# A nanobody against a Roadblock/LAMTOR2 domain protein

The target is a Roadblock/LAMTOR2 domain-containing protein from unclassified Deltaproteobacteria.

Target sequence: MFQEILQKISTHVDGVMGCMLLDHDSVPISQIFPNVDEESITMMAVEVTNLLASLKKRNALEEMGQVEEFMLTTERLTALCRIVGGEYILLLALAPNADIERGRTMLRLMSPWIEKIL

Starting nanobody, numbered sequentially along the chain: QVQLVESGGGSVQAGGSLRLSCAASGVTHDDFLLGWFRQAPGKQREFVAAIFASGSSTYYADSVKGRFTITRDNAKNTMYLQMDSLKPEDTAVYYCNAFDMDNIDENPEYWGQGTQVTVSS

Here is the predicted structure of the unmutated complex.
Amino acid sequence: MFQEILQKISTHVDGVMGCMLLDHDSVPISQIFPNVDEESITMMAVEVTNLLASLKKRNALEEMGQVEEFMLTTERLTALCRIVGGEYILLLALAPNADIERGRTMLRLMSPWIEKIL
Amino acid sequence: QVQLVESGGGSVQAGGSLRLSCAASGVTHDDFLLGWFRQAPGKQREFVAAIFASGSSTYYADSVKGRFTITRDNAKNTMYLQMDSLKPEDTAVYYCNAFDMDNIDENPEYWGQGTQVTVSS
Repeated sequence: MFQEILQKISTHVDGVMGCMLLDHDSVPISQIFPNVDEESITMMAVEVTNLLASLKKRNALEEMGQVEEFMLTTERLTALCRIVGGEYILLLALAPNADIERGRTMLRLMSPWIEKIL
Repeated sequence: QVQLVESGGGSVQAGGSLRLSCAASGVTHDDFLLGWFRQAPGKQREFVAAIFASGSSTYYADSVKGRFTITRDNAKNTMYLQMDSLKPEDTAVYYCNAFDMDNIDENPEYWGQGTQVTVSS
């Protein structure tokens, strides 16, 4: 089920380097890497998950409510992350000059569906 | 234009079977998620089962796994839910759902009107 969802996300947003659904321990439930080196994106996913865990330990974020989305942009990619069901991470890695807003919209609209299936 | 019409609901004793149908006109491409949801009196609508229009991947809620089977007949544009070993807690209005991944920037989700399933003990 999730493999097809991730595949369709990847084909409906230009410039996708990878798409992953992760549990709270950074373990992939499902992933897809069209035409790219998956090791690099997997390592980025681990670092994003570690950063989110570090932010959750800080009391300031608790006062602002739950994290819903996170974006990390580097010179070589943008990682869009959306928290699904409170503990899962839907991650979309985009190439430079990709349509970031369409990527964000896709993750926002697919997250409730993924949550219902999880 | 997507239209979903459910049929096959009714009353049955516990342990019995029913088969629901969803006639799905306007599902014209492979990028639809098709599914069944249900709503019991006084409860929130909950997920039952899903199938992709483009493939044979299926998913089931834990409460129905092993008892319910979702299938699709692409030639008839019809989705089915075979419900076996029915229990009183399966009593609900069952809704057909379609989610159009091509139309994500507008209104991608469509619902049928629902069909009542009543399981008596």

All structures and binding effects described here are computed, and none has been measured.

## CDR1, CDR2 and the target's first helix

The first step changes the nanobody by Asp31Ser, Leu33Asn and Tyr59Leu. Asp31 makes a salt bridge to the target's Lys8 and a hydrogen bond to its His12, Leu33 lies against Ile5 and Trp113, and Tyr59 against Met1 and Ile117. The prediction suggests much poorer binding than the starting design, which remains the incumbent. No reliable complex emerges. Losing a charge pair while putting a polar amide against hydrophobic side chains could explain this, but the changes cannot be separated.

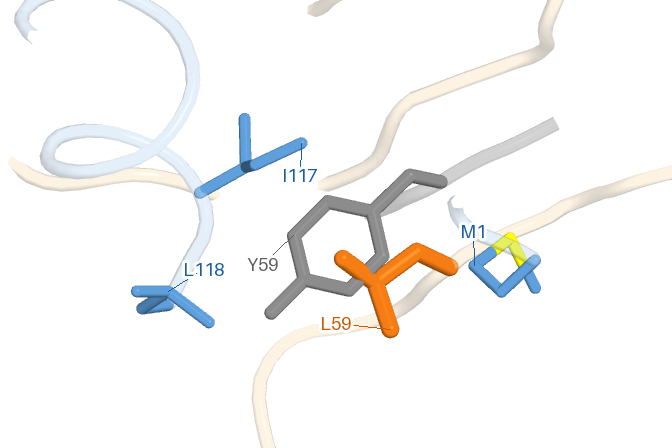
Tyr59Leu beside target Met1, Ile117 and Leu118, with the old side chain gray, the new one orange and the target's residues blue. Throughout, dashed lines are the polar contacts of just the one model drawn; the text counts only contacts that most of the models share.

Next come Ala50Ser, Ser54Asn and Phe99Gly. Ala50 only grazes the target's Met1 and Trp113, and Ser54 its Glu4, whereas Phe99 in CDR3 rests on Met110 and Trp113. Compared with the incumbent, this binder shows a loss of predicted affinity. Ser50 still grazes Met1, Asn54 finds no lasting partner, and Gly99 hardly reaches Trp113. The binder's Met101 shifts from Lys8 toward Trp113, and its Asp102 loses a hydrogen bond to His12. The space left by the missing ring is the likeliest cost.

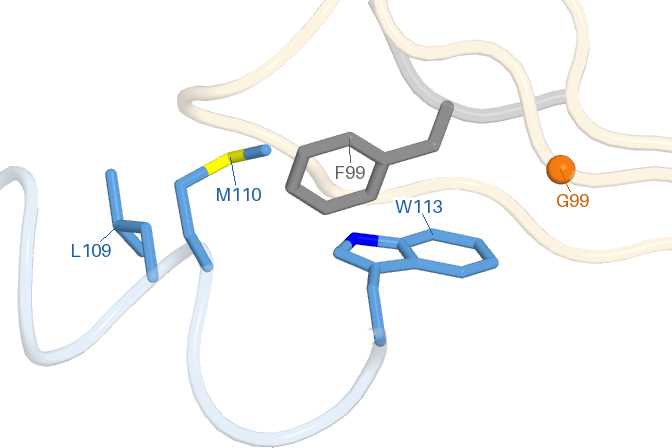
Phe99Gly with target Leu109, Met110 and Trp113.

Pro108Gly, on its own, replaces a CDR3 residue that has no stable contact with the target. Against the incumbent, it is computed to be about equivalent, and it is not kept. Gly108 makes no stable contact either. Elsewhere the binder's Phe37 gains Trp113, while its Glu109 loses a salt bridge to Lys116. The loop apparently does not depend on proline's rigidity here.

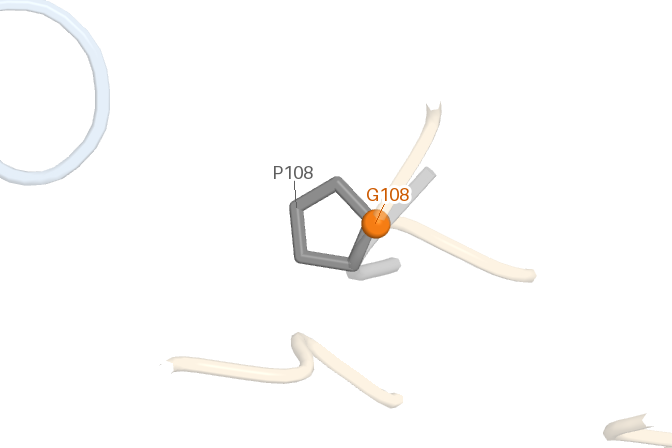
Pro108Gly, with no target residue near enough to be drawn.

The following step combines Asp31Glu, Leu33Phe and Met101Leu. Asp31 engages the target's Lys8 and His12, Leu33 covers Ile5 and Trp113, and Met101 spans Lys8 and Met110. According to the model, the combination probably lowers affinity. Glu31 keeps the salt bridge but lets go of His12, as does the binder's Asp102, and Leu101 no longer reaches Met110. Phe33 adds contact with Met1 and Glu4, so the wider reach at that position seems not to offset the other losses.

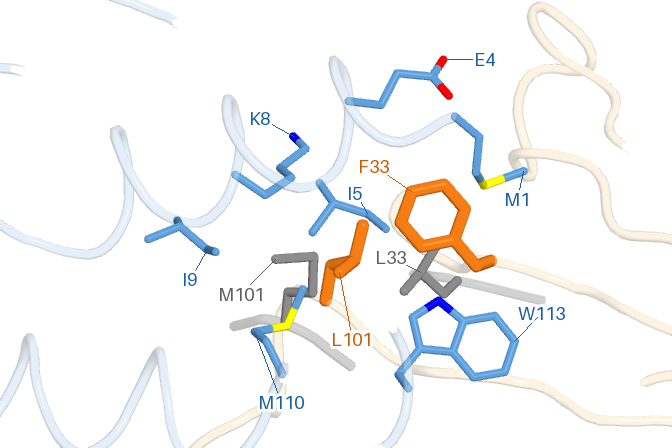
Met101Leu and Leu33Phe with target residues including Ile5, Lys8, Met110 and Trp113.

Ala50Tyr, Phe52Tyr and Asn97Tyr bring in tyrosines together. Ala50 and Asn97 both just brush the target's Trp113, while Phe52 lies along Met1, Glu4, Ile5 and Lys8. This form is predicted to perform far worse than the incumbent, and it has no dependable docked position. Crowding is a reasonable guess, since large rings replace small side chains right beside Trp113.

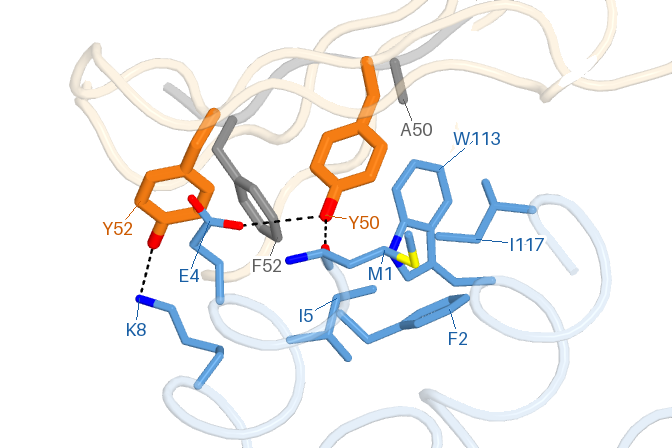
Ala50Tyr and Phe52Tyr with target residues including Met1, Glu4, Ile5 and Trp113.

## Position 99 and the surface around target Trp113

Ser57Thr, Tyr59Leu and Phe99Leu form the next step. Ser57 hydrogen-bonds to the target's Glu4, Tyr59 contacts Met1 and Ile117, and Phe99 contacts Met110 and Trp113. Under these changes, modelled affinity falls steeply. Thr57 preserves the hydrogen bond, but Leu59 retains only Ile117 and Leu99 only Trp113. The binder's Phe52 also loses Met1, and its Glu109 the bridge to Lys116. Leucine is hydrophobic, but it may be too small to cover what these rings cover.

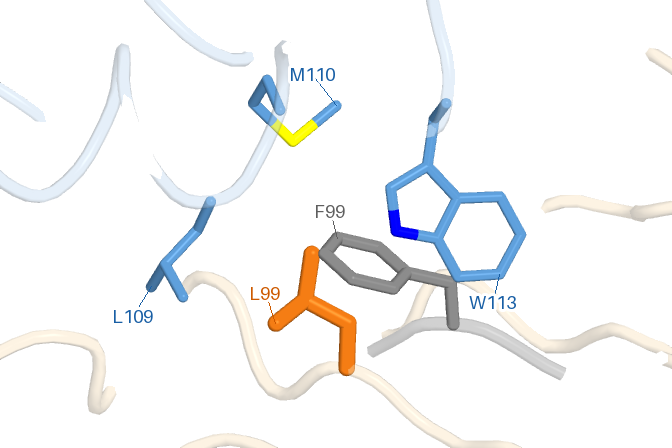
Phe99Leu with target Leu109, Met110 and Trp113.

Gly55Arg, Tyr59Glu and Phe99Glu then introduce charges. Gly55 has no regular partner, while Tyr59 sits on the target's Met1 and Ile117, and Phe99 on its Met110 and Trp113. The calculation points to far poorer binding and gives no trustworthy pose. Carboxylates are costly to strip of water, and these nonpolar patches would probably offer little in return.

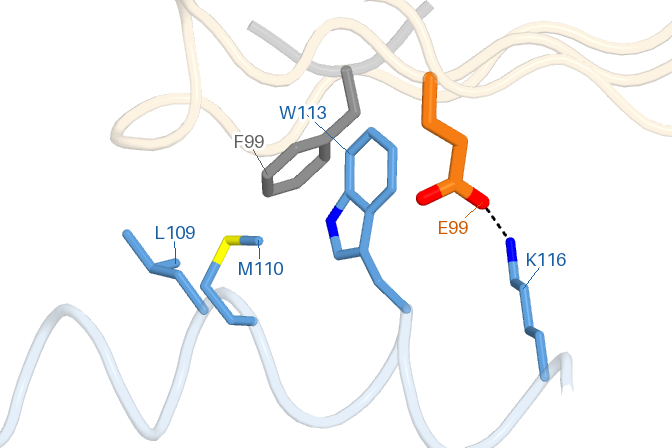
Phe99Glu with target Leu109, Met110, Trp113 and Lys116.

Another step pairs Ala50Tyr and Phe99Tyr with Glu109Arg. Ala50 lightly touches the target's Met1 and Trp113, Phe99 presses against Met110 and Trp113, and Glu109 is salt-bridged to Lys116. Relative to the incumbent, the predicted loss of affinity is large, and the complex cannot be placed with confidence. Arg109 would face a like charge, Tyr99 would bring a hydroxyl into a hydrophobic site, and Tyr50 may crowd Trp113. Any of these could be responsible.

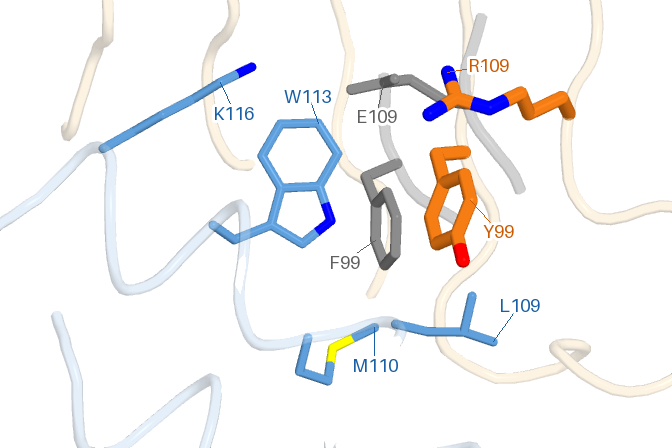
Phe99Tyr and Glu109Arg with target Leu109, Met110, Trp113 and Lys116.

## Around target Ile5 and Lys8

Phe52Trp, Met101Phe and Pro108Gly are tried together. Phe52 runs along the target's Met1, Glu4, Ile5 and Lys8, Met101 touches Lys8 and Met110, and Pro108 has no steady partner. Against the incumbent, the computed binding is stronger, and all three changes are carried forward. Trp52 holds Glu4, Ile5 and Lys8, while the framework's Phe47 picks up Met1. Phe101 extends to His12 and Met106, and Gly108 just grazes Leu109. The binder's Tyr59 also gains a hydrogen bond to Glu4, and its Phe37 contacts Trp113. Larger rings plausibly cover the helices better, although this step cannot show which one matters.

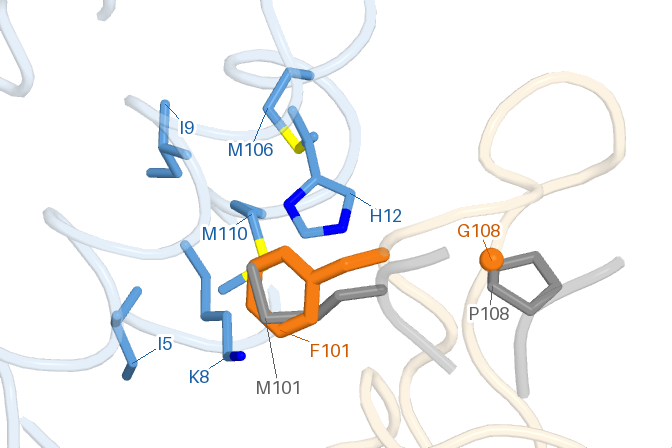
Met101Phe and Pro108Gly with target residues including Lys8, His12, Met106 and Met110.

Phe101Met reverses one of those changes, removing the ring that contacts the target's Lys8, His12, Met106 and Met110. In the model, this probably leaves affinity about where it was, so the incumbent keeps Phe101. Methionine reaches the same residues and Ile9 as well, so the site evidently does not need a ring. Since Pro108Gly alone was also neutral, Trp52 is the likeliest source of the previous gain, though it is never tested alone.

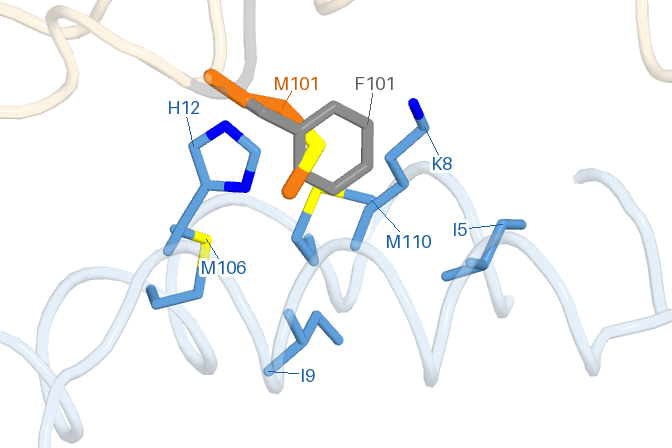
Phe101Met with target residues including Lys8, Ile9, His12, Met106 and Met110.

Then come Asp31Ser, Trp52Arg and Phe99Val. Asp31 pairs with the target's Lys8 and His12, Trp52 lies over Glu4, Ile5 and Lys8, and Phe99 now covers Leu109, Met110 and Trp113. This version is expected to do far worse than the incumbent, and no credible binding mode is found. Arg52 might pair with Glu4, but it would also sit by Lys8, which has lost its acidic partner. Valine probably underfills the site at 99.

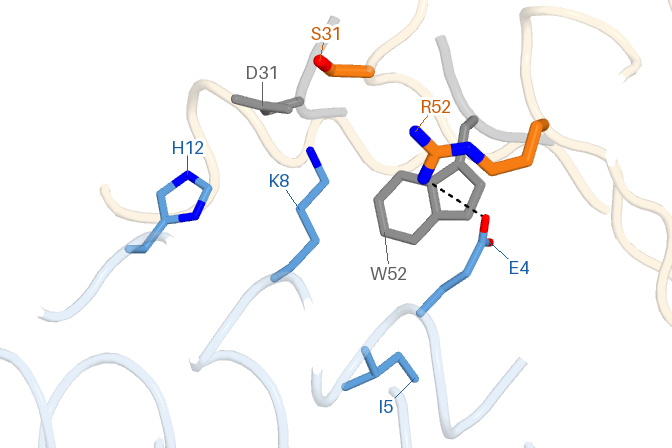
Trp52Arg and Asp31Ser with target Glu4, Ile5, Lys8 and His12.

Leu33Asp alone alters the side chain lying against the target's Ile5 and Trp113. With it, predicted affinity drops sharply, and the nanobody has no well-defined placement. Here the effect belongs to a single change. The likely reason is that a carboxylate is poorly tolerated between hydrophobic side chains, which also casts suspicion on the earlier Asn33.

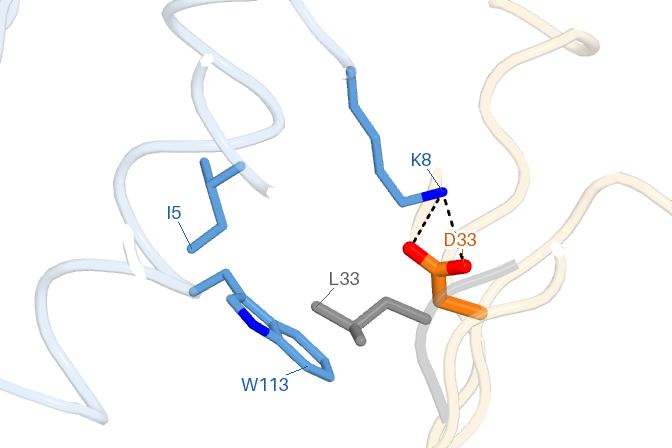
Leu33Asp with target Ile5, Lys8 and Trp113.

## CDR3 and the rim of the site

Ile104Leu swaps isomers at a position touching the target's Arg102, Thr105, Met106 and Leu109. The prediction suggests better binding, and Leu104 joins the incumbent. It has the same neighbours, so its contact partners alone do not explain the gain. However, the binder's Phe101 and Asp102 now make backbone hydrogen bonds to the target's Arg102, while Asp102 gives up its bond to His12. Moving the branch point away from the backbone may let the loop settle more comfortably.

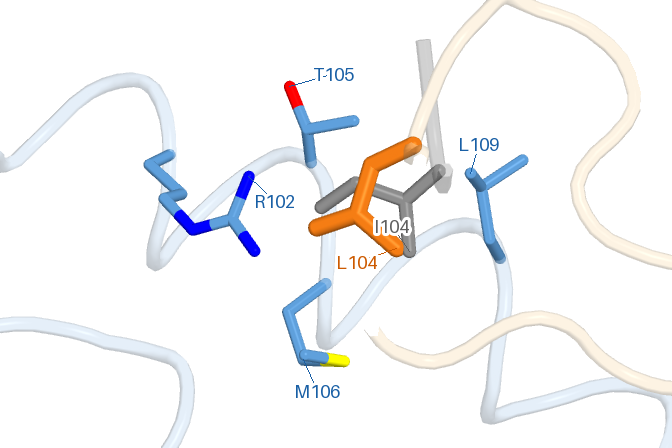
Ile104Leu with target Arg102, Thr105, Met106 and Leu109.

Asp102Arg, Asp105Gly and Glu106Pro follow in the same loop. Asp102 bonds through its backbone to the target's Arg102, Asp105 has no persistent contact in the incumbent, and Glu106 only skims Leu109. This binder shows a gain in predicted affinity and becomes the incumbent. Its new Arg102 keeps the backbone bond and lies against the target's His12. Gly105 brushes Leu109, Pro106 brushes Arg108 and Leu109, and Ala50 settles onto Trp113. The added packing, the removal of acids without salt-bridge partners and an altered loop shape could all contribute.

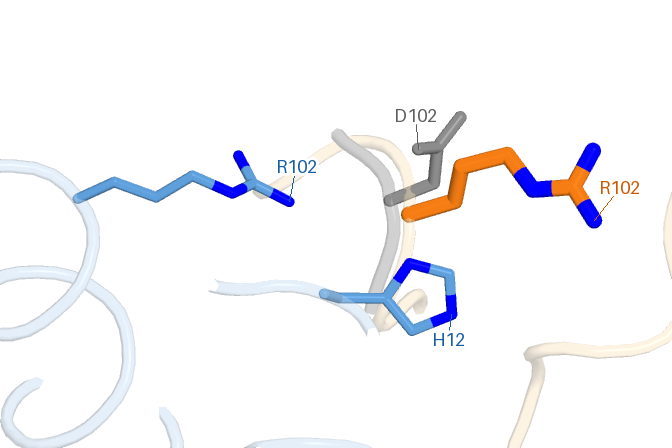
The binder's Asp102Arg with the target's His12 and Arg102.

Asn107Asp puts a charge on a residue that only glances off the target's Leu109. Against the incumbent, it is modelled as roughly equivalent, and Asn107 stays. Asp107 makes the same marginal contact, presumably remaining exposed enough for its charge to matter little.

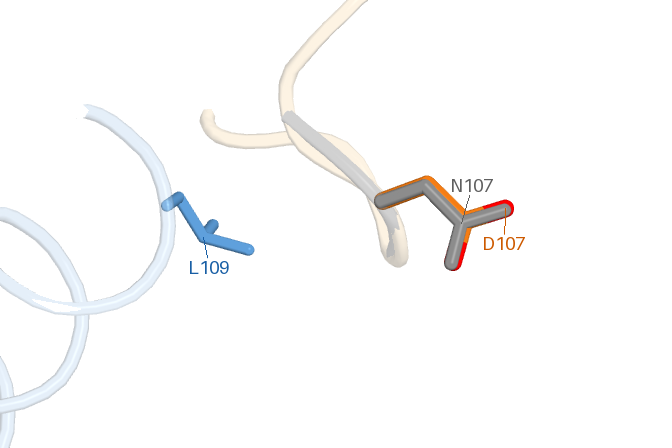
Asn107Asp beside target Leu109.

Asp31Asn, Ala50Arg and Arg102Asp are made together. Asp31 holds the target's Lys8 and His12, Ala50 sits on Trp113, and the binder's Arg102 contacts His12 and the target's Arg102. The model indicates that this probably lowers affinity greatly, and it yields no convincing complex. Earlier designs docked with Asp102, so suspicion falls more on the neutralized Asp31 and on a long cation forced in beside Trp113.

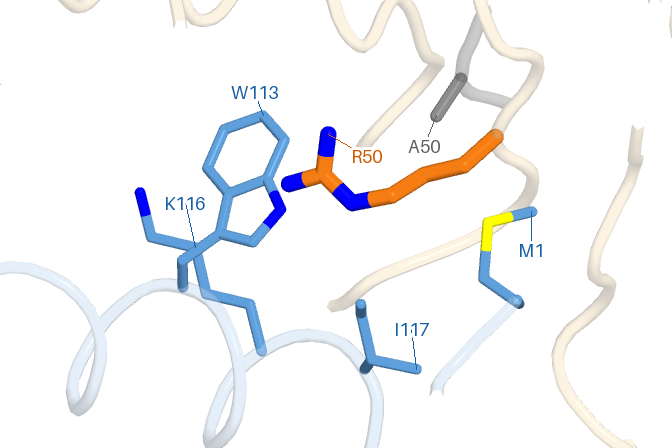
Ala50Arg with target Met1, Trp113, Lys116 and Ile117.

## What the target wants

The best design overall carries Phe52Trp, Met101Phe, Asp102Arg, Ile104Leu, Asp105Gly, Glu106Pro and Pro108Gly. It is predicted to bind far better than the starting nanobody, with a confidently modelled interface.

Final sequence: QVQLVESGGGSVQAGGSLRLSCAASGVTHDDFLLGWFRQAPGKQREFVAAIWASGSSTYYADSVKGRFTITRDNAKNTMYLQMDSLKPEDTAVYYCNAFDFRNLGPNGEYWGQGTQVTVSS

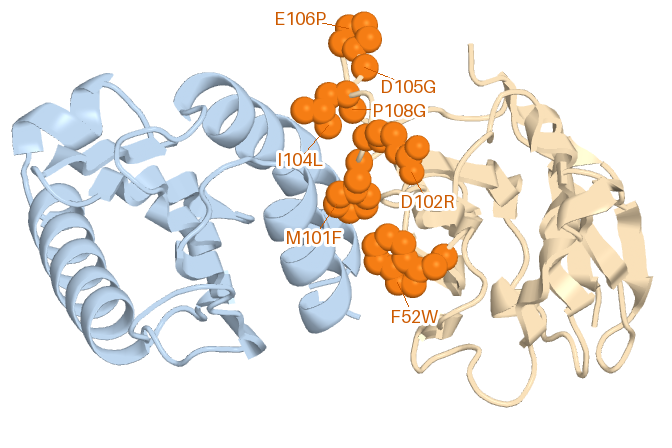
The whole final complex, with the target pale blue, the binder pale orange and the side chains that differ from the start as orange spheres.

The predictions favor a hydrophobic centre that covers the target's two terminal helices. On the binder, that means leucine at 33 against Ile5 and Trp113, phenylalanine at 99 over Leu109, Met110 and Trp113, and tryptophan at 52 along Glu4, Ile5 and Lys8. Phenylalanine or methionine serves at 101, and leucine is preferred to isoleucine at 104. Tyr59 and the framework's Phe37 and Phe47 extend the cover across Met1, Trp113, Lys116 and Ile117.

Around that centre, the favored design keeps polar partners: Asp31 for the target's Lys8 and His12, Trp52, Ser57 and Tyr59 for Glu4, Glu109 for Lys116, and the CDR3 backbone for the target's Arg102. Binder Arg102, Gly105 and Pro106 are favored as a set, while positions 107 and 108 tolerate the changes tried.

The clearest thing to avoid is an acid at binder position 33. The predictions also disfavor bulk at 50, smaller or charged replacements for the rings at 59 and 99, and loss of Asp31, although that evidence comes only from combined changes.